# Tuning a minibinder against a Serinibacter salmoneus helix-turn-helix protein

Target, a helix-turn-helix protein from Serinibacter salmoneus (possibly a single domain): MSVDMDRMTGAELRARRHRLGVQGPWMADRLGVRQDTYRRWESGRDPIPVRVRDEVAAVEDITDQWVETVREWIEDTGQSAPWDPLPHAQPDMVAQPQWWLQVVLRAIED

Starting binder, 65 residues: SEEDIEMIIEKTEKSIASTEKIKAILEEARRNGGRATPEQVANIGMFLFQIEIRLNRIRRLLAEL

Folding the sequences together gives this model.
């Protein structure tokens, strides 16, 4: 199969960013690119470099770790869902409007 | 009970995995002149918090054996 199957589409990148609950400017900065470059990627105007899939996956991996941490914290303490961030949550990600809320929602879903 | 022992084993295995993640981050920082980035420090803190939660659970389970 062609190398092009390893590249994210703009639609996939946009969808994964929304699932993370982070804004485009934050993701552009995390990926080390200018905002206009990032916008061209999400719109499908420019092809997305192959390396970006792994870089997005790294953000998703940290988020997944927090989902597990919240699940275990609720189980261990017996407390209600922690809509306020737990200790050590990454400050720049907590500042994103939806990131922690998505972590908690994923942790409490069946 | 067998259920309690299985839970302790599970929490122990997850704690080992988190510890290995911490070690990997520290090895990366060692390769980078002995400096950890703020992100690396935060990630280590997260894994330590996971281990703390799991150790507390293990202690309670042991008290019930």
């Amino acid at each position: 199969m062609s190398v092009d199957m390893d590249r994210m589409t703009g639609a996939e990148l946009r969808a994964r960013r929304h699932r993370l609950g982070v804004q485009g400017p934050w993701m552009a900065d995390r990926l080390g690119v200018r905002q206009d470059t990032y916008r061209r990627w999400e719109s499908g105007r420019d092809p997305i470099p192959v390396r970006v899939r792994d870089e997005v996956a790294a953000v998703e991996d940290i988020t997944d770790q927090w989902v597990e941490t919240v699940r275990e914290w609720i189980e261990d303490t017996g407390q209600s869902a922690p809509w306020d961030p737990l200790p050590h949550a990454q400050p720049d990600m907590v500042a994103q409007p939806q990131w922690w809320l998505q972590v908690v929602l994923r942790a409490i879903e069946d | 009970s067998e259920e309690d022992i299985e839970m302790i084993i599970e929490k122990t295995e997850k704690s080992i995995a988190s510890t290995e993640k911490i070690k990997a981050i520290l090895e990366e920082a060692r390769r980078n002149g002995g400096r950890a980035t703020p992100e690396q420090v935060a990630n280590i803190g997260m894994f330590l918090f996971q281990i703390e939660i799991r150790l507390n659970r293990i202690r309670r389970l042991l008290a019930e054996l």

The site is an acidic helical stretch of the target, bordered by Arg30 and a loop from Leu86 to Gln90. On the binder's second helix, Met46, Phe47, Phe49 and Ile53 lie against a surface including target Gln65, Trp66, Thr69 and Trp73. Binder Lys11, Lys14 and Arg54 pair with the target's Glu68 and Glu72 region.

Every structure and binding effect here is a computed prediction, not a measurement. Each candidate mutates the incumbent, the best binder so far, and is compared with it.

## Lys11→Val, Ala42→Val, Arg54→Pro

Problem: What happens with valine in each helix and proline in the second?

Solution: The candidate ranks far worse, with no reliable placement on the target. Lys11 and Arg54 had formed salt bridges to target Glu72, and Arg54 to Glu68 too. Neutral replacements cannot do that, and proline probably distorts the helix. Ala42 had only grazed the target loop.

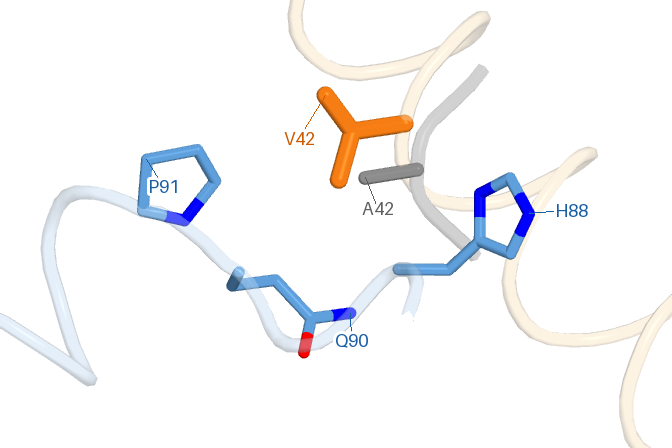
Ala42→Val near target His88, Gln90 and Pro91, with the old side chain gray, the new one orange and target residues blue. In every panel, a dashed line is a polar contact in that particular model; the description keeps to bonds found in a majority of the models.

## Lys21→Arg

Problem: Does exchanging one positive side chain for another in the first helix matter?

Solution: Predicted affinity rises. Lys21 had no lasting partner, whereas arginine forms a salt bridge with target Asp61, probably helped by its longer reach and broad guanidinium group. This becomes the incumbent.

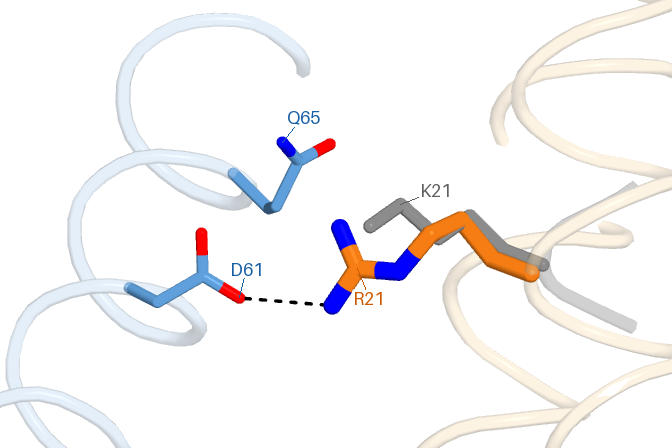
Lys21→Arg beside target Asp61 and Gln65.

## Glu39→Lys

Problem: What does reversing a charge early in the second helix do?

Solution: The ranking hardly moves, so the incumbent stays. A salt bridge to target Arg30 gives way to neighboring positive charges, and binder Ala42 and Asn43 lose packing. Binder Arg57 meanwhile pairs with target Glu75, which may compensate.

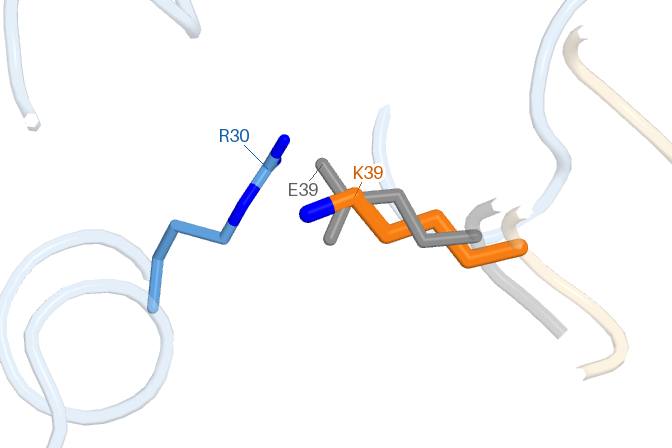
Glu39→Lys beside target Arg30.

## Met7→Glu, Arg21→Lys, Arg54→Tyr

Problem: How do an acid and a lysine in the first helix combine with tyrosine in the second?

Solution: This candidate ranks worse. Tyr54 still rests on target Glu72 but lacks arginine's salt bridges to it and Glu68. Lys21 lets go of target Asp61, and Glu7 brings negative charge near target Glu75. All three plausibly weaken the electrostatic match.

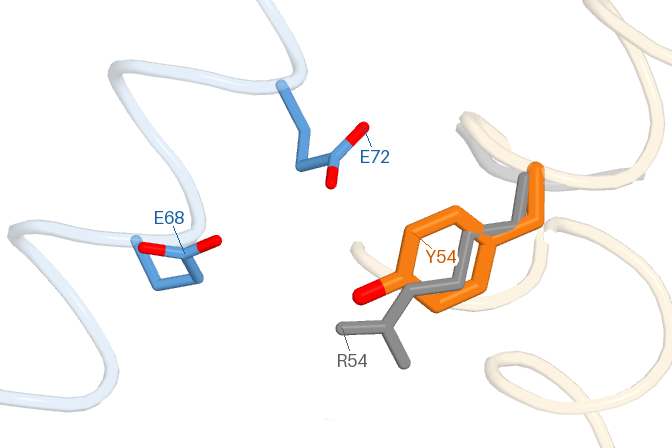
Arg54→Tyr with target Glu68 and Glu72.

## Lys11→Glu, Phe47→Gln, Arg54→Glu

Problem: What follows from two charge reversals and a polar replacement for phenylalanine?

Solution: Predicted affinity falls sharply, and the complex has no dependable model. Lys11 and Arg54 had paired with target Glu68, Glu72 and Glu75 between them, and glutamates would likely be repelled there. The ring that lay on target Gln65 is also gone.

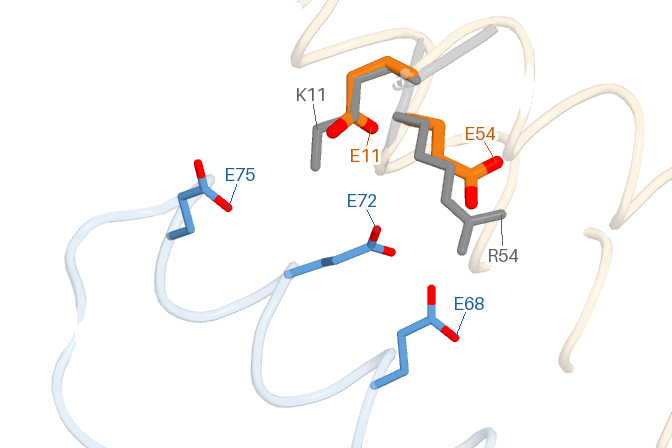
Arg54→Glu and Lys11→Glu, overlaid on the earlier design's pose, with target Glu68, Glu72 and Glu75.

## Glu39→Ser, Phe47→Ile, Gln50→Arg

Problem: How does the second helix fare with two smaller side chains and a central arginine?

Solution: It ranks worse. Arg50 keeps a hydrogen bond to target Thr69 and gains a salt bridge to Glu72, but loses glutamine's hydrogen bonds to Gln65. Ser39 and Ile47 leave their target partners, and binder Lys11, Lys14 and Arg21 each lose a salt bridge. Extra positive charge apparently cannot cover these losses.

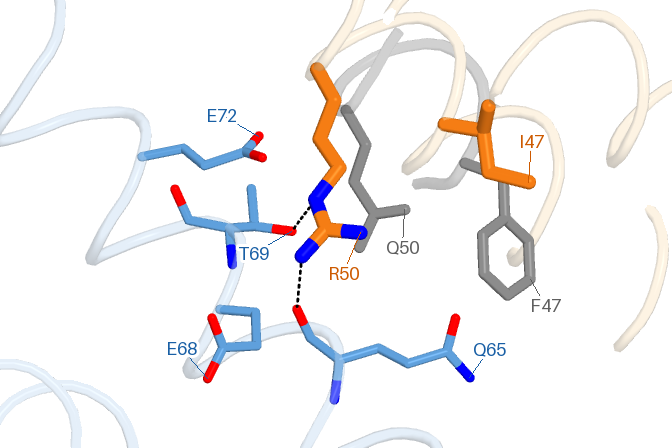
Gln50→Arg and Phe47→Ile with target Gln65, Glu68, Thr69 and Glu72.

## Ala42→Tyr, Met46→Val, Phe49→Tyr

Problem: What comes of reshaping three packing residues in the second helix?

Solution: The ranking drops steeply. Tyr42 extends to target Pro91, Val46 keeps methionine's partners, and Tyr49 loses only target Trp73. Binder Lys14 and Asn43 also lose polar contacts. These modest shifts do not fully explain so large a fall.

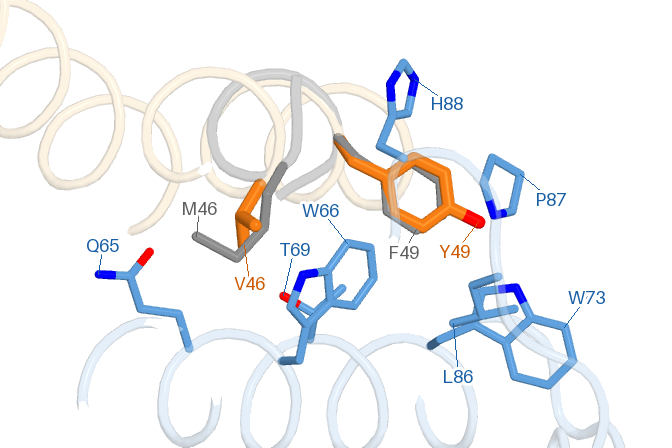
Phe49→Tyr and Met46→Val with target Gln65, Trp66, Thr69, Trp73 and His88.

## Met46→Arg, Arg60→His

Problem: What if the second helix gains an arginine at one position and gives one up at another?

Solution: Predicted affinity falls a long way. Arg46 still lies on target Gln65 and Trp66, where a charge may be costly to bury. His60 loses arginine's salt bridge and backbone hydrogen bond to target Asp76, and binder Lys14 and Arg21 lose their salt bridges too.

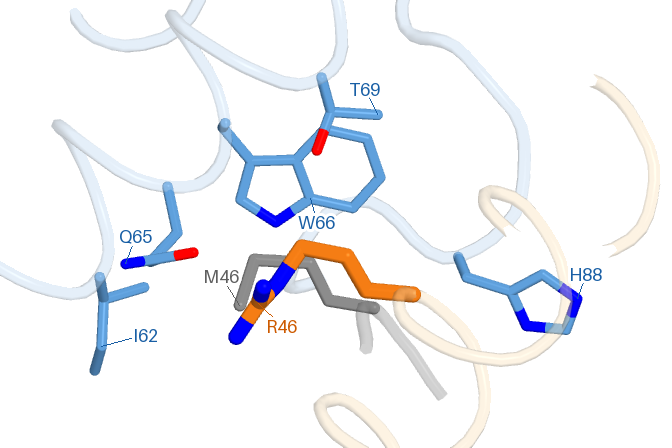
Met46→Arg among target Ile62, Gln65, Trp66, Thr69 and His88.

## Arg21→Tyr, Phe49→Ser

Problem: What is the effect of adding a ring to the first helix and removing one from the second?

Solution: The candidate ranks far worse and finds no trustworthy pose. Phe49 had nestled among target Trp66, Thr69, Trp73 and the loop, a space serine is probably too small and polar to fill. Tyrosine also lacks the charge that paired with target Asp61.

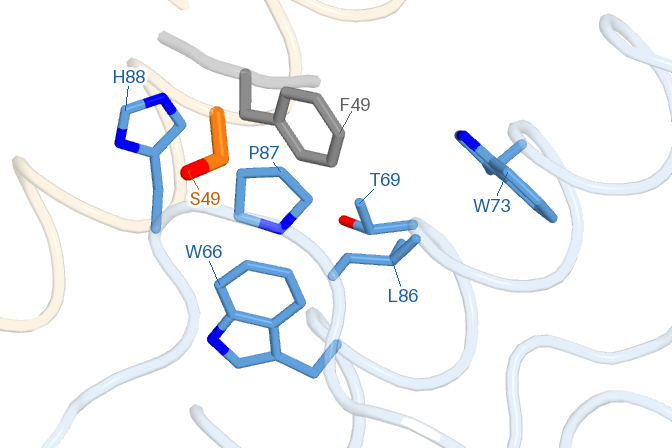
Phe49→Ser with target Trp66, Thr69, Trp73, Leu86, Pro87 and His88.

## Phe49→Leu, Asn56→Arg

Problem: How do leucine and arginine perform along the second helix's binding face?

Solution: Together they rank better and form the new incumbent. Leu49 stays on target Trp66 and Thr69 while giving up Trp73 and the loop. Arg56 makes a salt bridge to target Asp76, which asparagine only brushed. That bridge is a plausible source of the gain, though neither mutation is tested alone here.

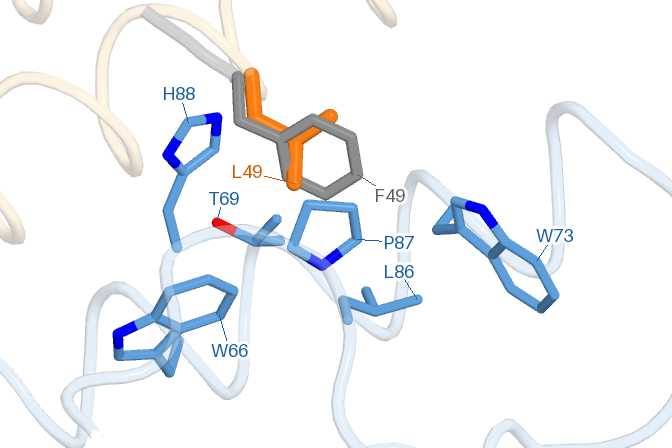
Phe49→Leu with target Trp66, Thr69, Trp73, Leu86, Pro87 and His88.

## Lys14→Pro, Asn43→Ala, Ile53→Pro

Problem: What does a proline in each helix do, alongside an alanine?

Solution: Predicted affinity falls heavily, and no convincing complex emerges. Lys14 had bridged to target Glu68 and Glu72, Asn43 lay against Ile62, and Ile53 against Glu72, Trp73 and Asp76. Proline lacks the backbone NH that a helix uses for hydrogen bonding, so the fold itself may suffer.

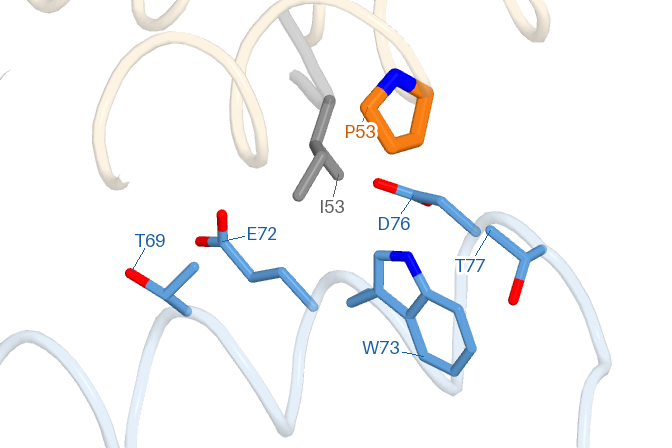
Ile53→Pro near target Thr69, Glu72, Trp73 and Asp76.

## Asp4→Val, Leu48→Ala, Leu62→Ala

Problem: What changes when a valine enters near the binder's start and two leucines shrink?

Solution: The ranking is essentially unchanged, and the incumbent remains. None of these positions holds a stable target contact before or after, which probably explains the indifference.

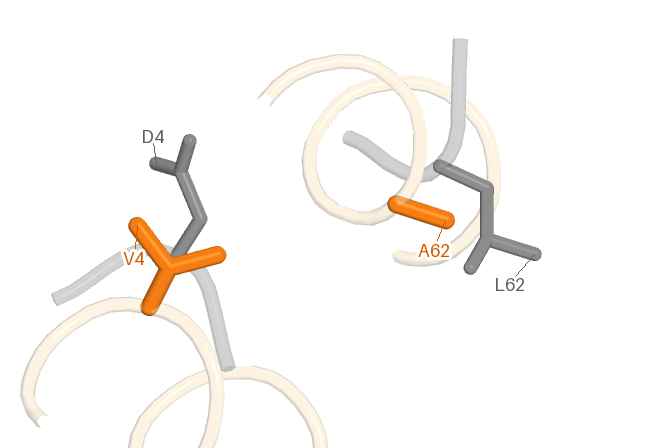
Asp4→Val and Leu62→Ala, with no target residue close enough to draw.

## Lys23→Ile, Glu52→Lys

Problem: Does removing a lysine from the first helix and adding one to the second matter?

Solution: Predicted affinity holds about level, so neither is kept. Both positions stay out of regular contact with the target. A positive charge seems to need a partner within reach to help.

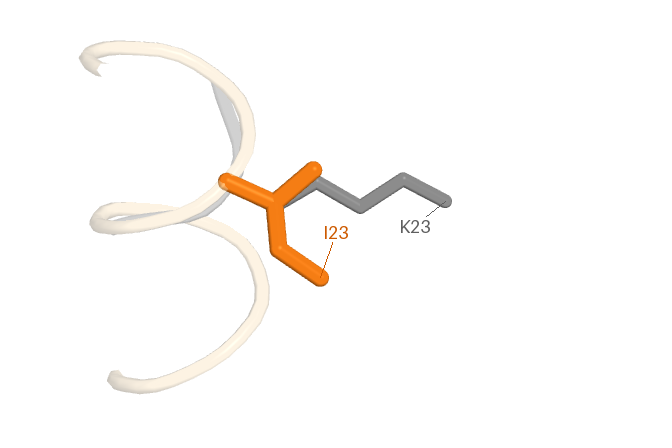
Lys23→Ile, with no target residue near enough to show.

## Ala42→His, Phe47→His, Arg56→Tyr

Problem: How does the target receive three polar rings on the second helix?

Solution: This candidate ranks much worse. His42 gains a hydrogen bond to the backbone of target His88, but His47 only skims Gln65. Tyr56 lies against target Asp76 and Thr77 without arginine's salt bridge, and the first helix loses bridges to Asp61, Glu68 and Glu75. Those losses likely outweigh the new contacts.

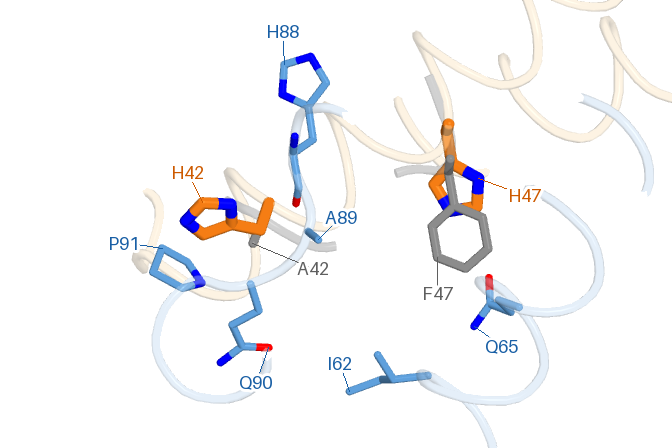
Ala42→His and Phe47→His with target Ile62, Gln65, His88, Gln90 and Pro91.

## Gly45→Ser, Arg54→Ile, Arg60→Glu

Problem: What happens when glycine becomes serine and two second-helix arginines are replaced?

Solution: The ranking falls far below the incumbent's. Ser45 settles against target His88, but Ile54 cannot form the bridges to Glu68 and Glu72. Glu60 turns attraction to target Asp76 into likely repulsion.

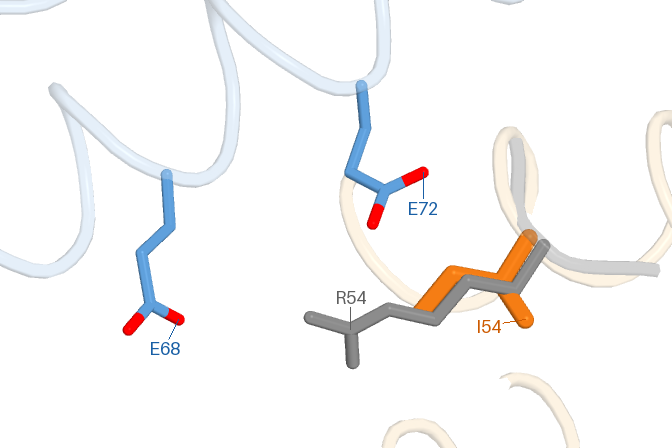
Arg54→Ile beside target Glu68 and Glu72.

## Arg21→Lys, Arg56→Asn

Problem: What if these two positions return to their starting residues?

Solution: Predicted affinity falls markedly. The salt bridges to target Asp61 and Asp76 from these positions vanish, and binder Asn43 slips off target Ile62. Leu49 is still present, so it cannot sustain the gains by itself.

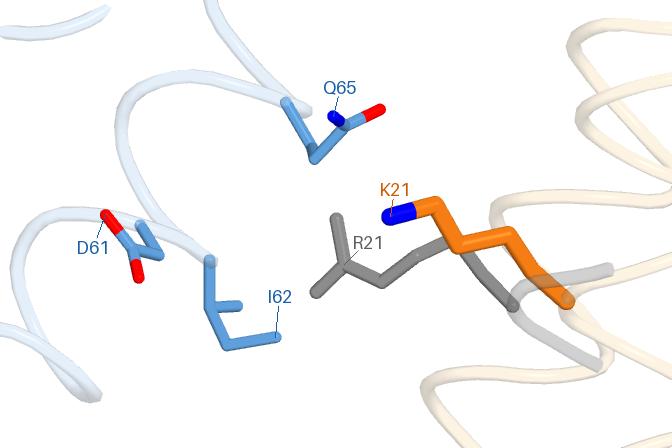
Arg21→Lys near target Asp61, Ile62 and Gln65.

## Glu39→Phe, Arg56→Asp

Problem: How do a new ring and a charge reversal on the second helix fare?

Solution: The pair ranks worse. Phe39 trades its predecessor's salt bridge for packing on target Arg30, Val59 and Ile62. Asp56 no longer engages target Asp76, and binder Arg60 loses its bridge there too. Since position 39 tolerated lysine, the reversal at 56 is the likelier cause.

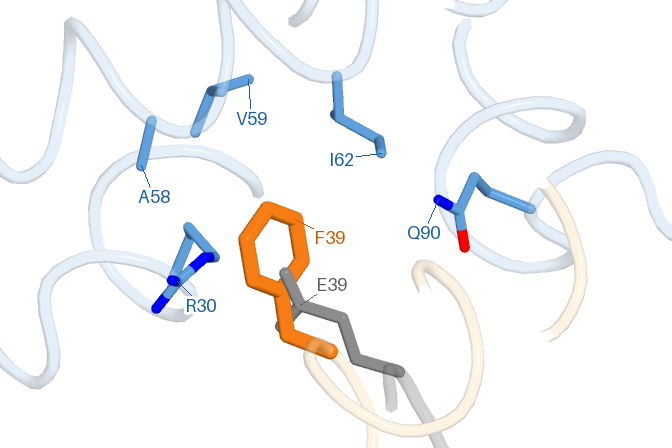
Glu39→Phe with target Arg30, Val59, Ile62 and Gln90.

## Glu6→Arg, Pro38→Glu, Arg57→Lys

Problem: What results from two charge changes plus an arginine-to-lysine swap?

Solution: The candidate ranks better and takes over as incumbent. Lys57 forms a salt bridge with target Glu75, whereas Arg57 merely grazed Asp76. However, binder Lys11 loses Glu75 and Lys14 loses Glu72, while Arg6 and Glu38 make no lasting target contact. The contacts leave the source of the gain uncertain.

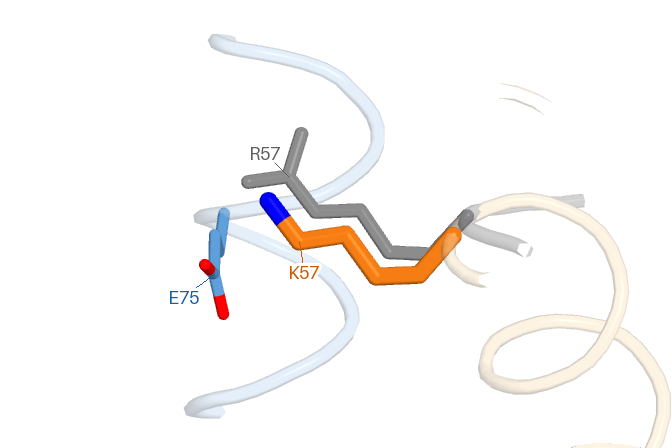
Arg57→Lys beside target Glu75.

## The resulting binder

The best design overall: SEEDIRMIIEKTEKSIASTERIKAILEEARRNGGRATEEQVANIGMFLLQIEIRLRKIRRLLAEL

It carries Glu6→Arg, Lys21→Arg, Pro38→Glu, Phe49→Leu, Asn56→Arg and Arg57→Lys. It ranks far better than the start, and its interface is predicted with confidence.

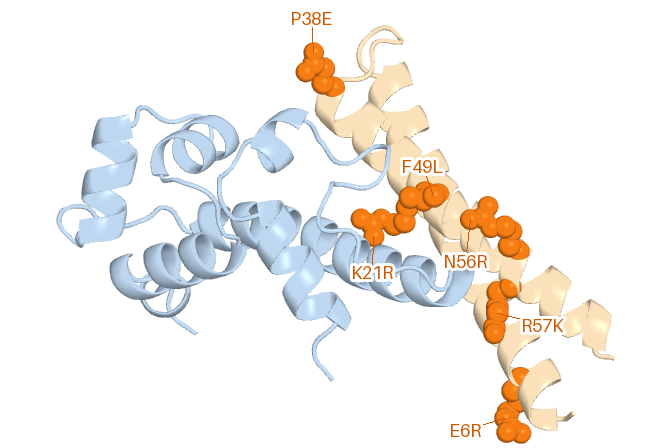
The final complex, with the target pale blue, the binder pale orange and side chains that differ from the start as orange spheres.

## What this target wants

The predictions favor positive side chains placed along the target's acidic helical stretch. Binder Arg21 meets Asp61, Lys14 meets Glu68, Lys11 meets Glu72, and Arg54 spans both glutamates. Further along, binder Lys57 pairs with Glu75, and Arg56 and Arg60 with Asp76. Only the preference for arginine over lysine at 21 is established by a lone mutation; the rest is inferred from combinations.

In the center, the models favor uncharged packing: binder Met46 on target Gln65 and Trp66, Phe47 on Ile62 and Gln65, Leu49 on Trp66, Thr69 and Leu86, and Ile53 by Trp73. Binder Gln50 adds hydrogen bonds to target Gln65 and Thr69. At the edge, binder Ala42 and Asn43 supply packing, while Glu39's bridge to target Arg30 appears dispensable.

The predictions argue against acids facing the target's carboxylates, neutral replacements for the paired arginines, prolines within the binding helices, a charge at 46 and a small polar residue at 49. The changes tried at binder positions 4, 23, 48, 52 and 62 make little predicted difference.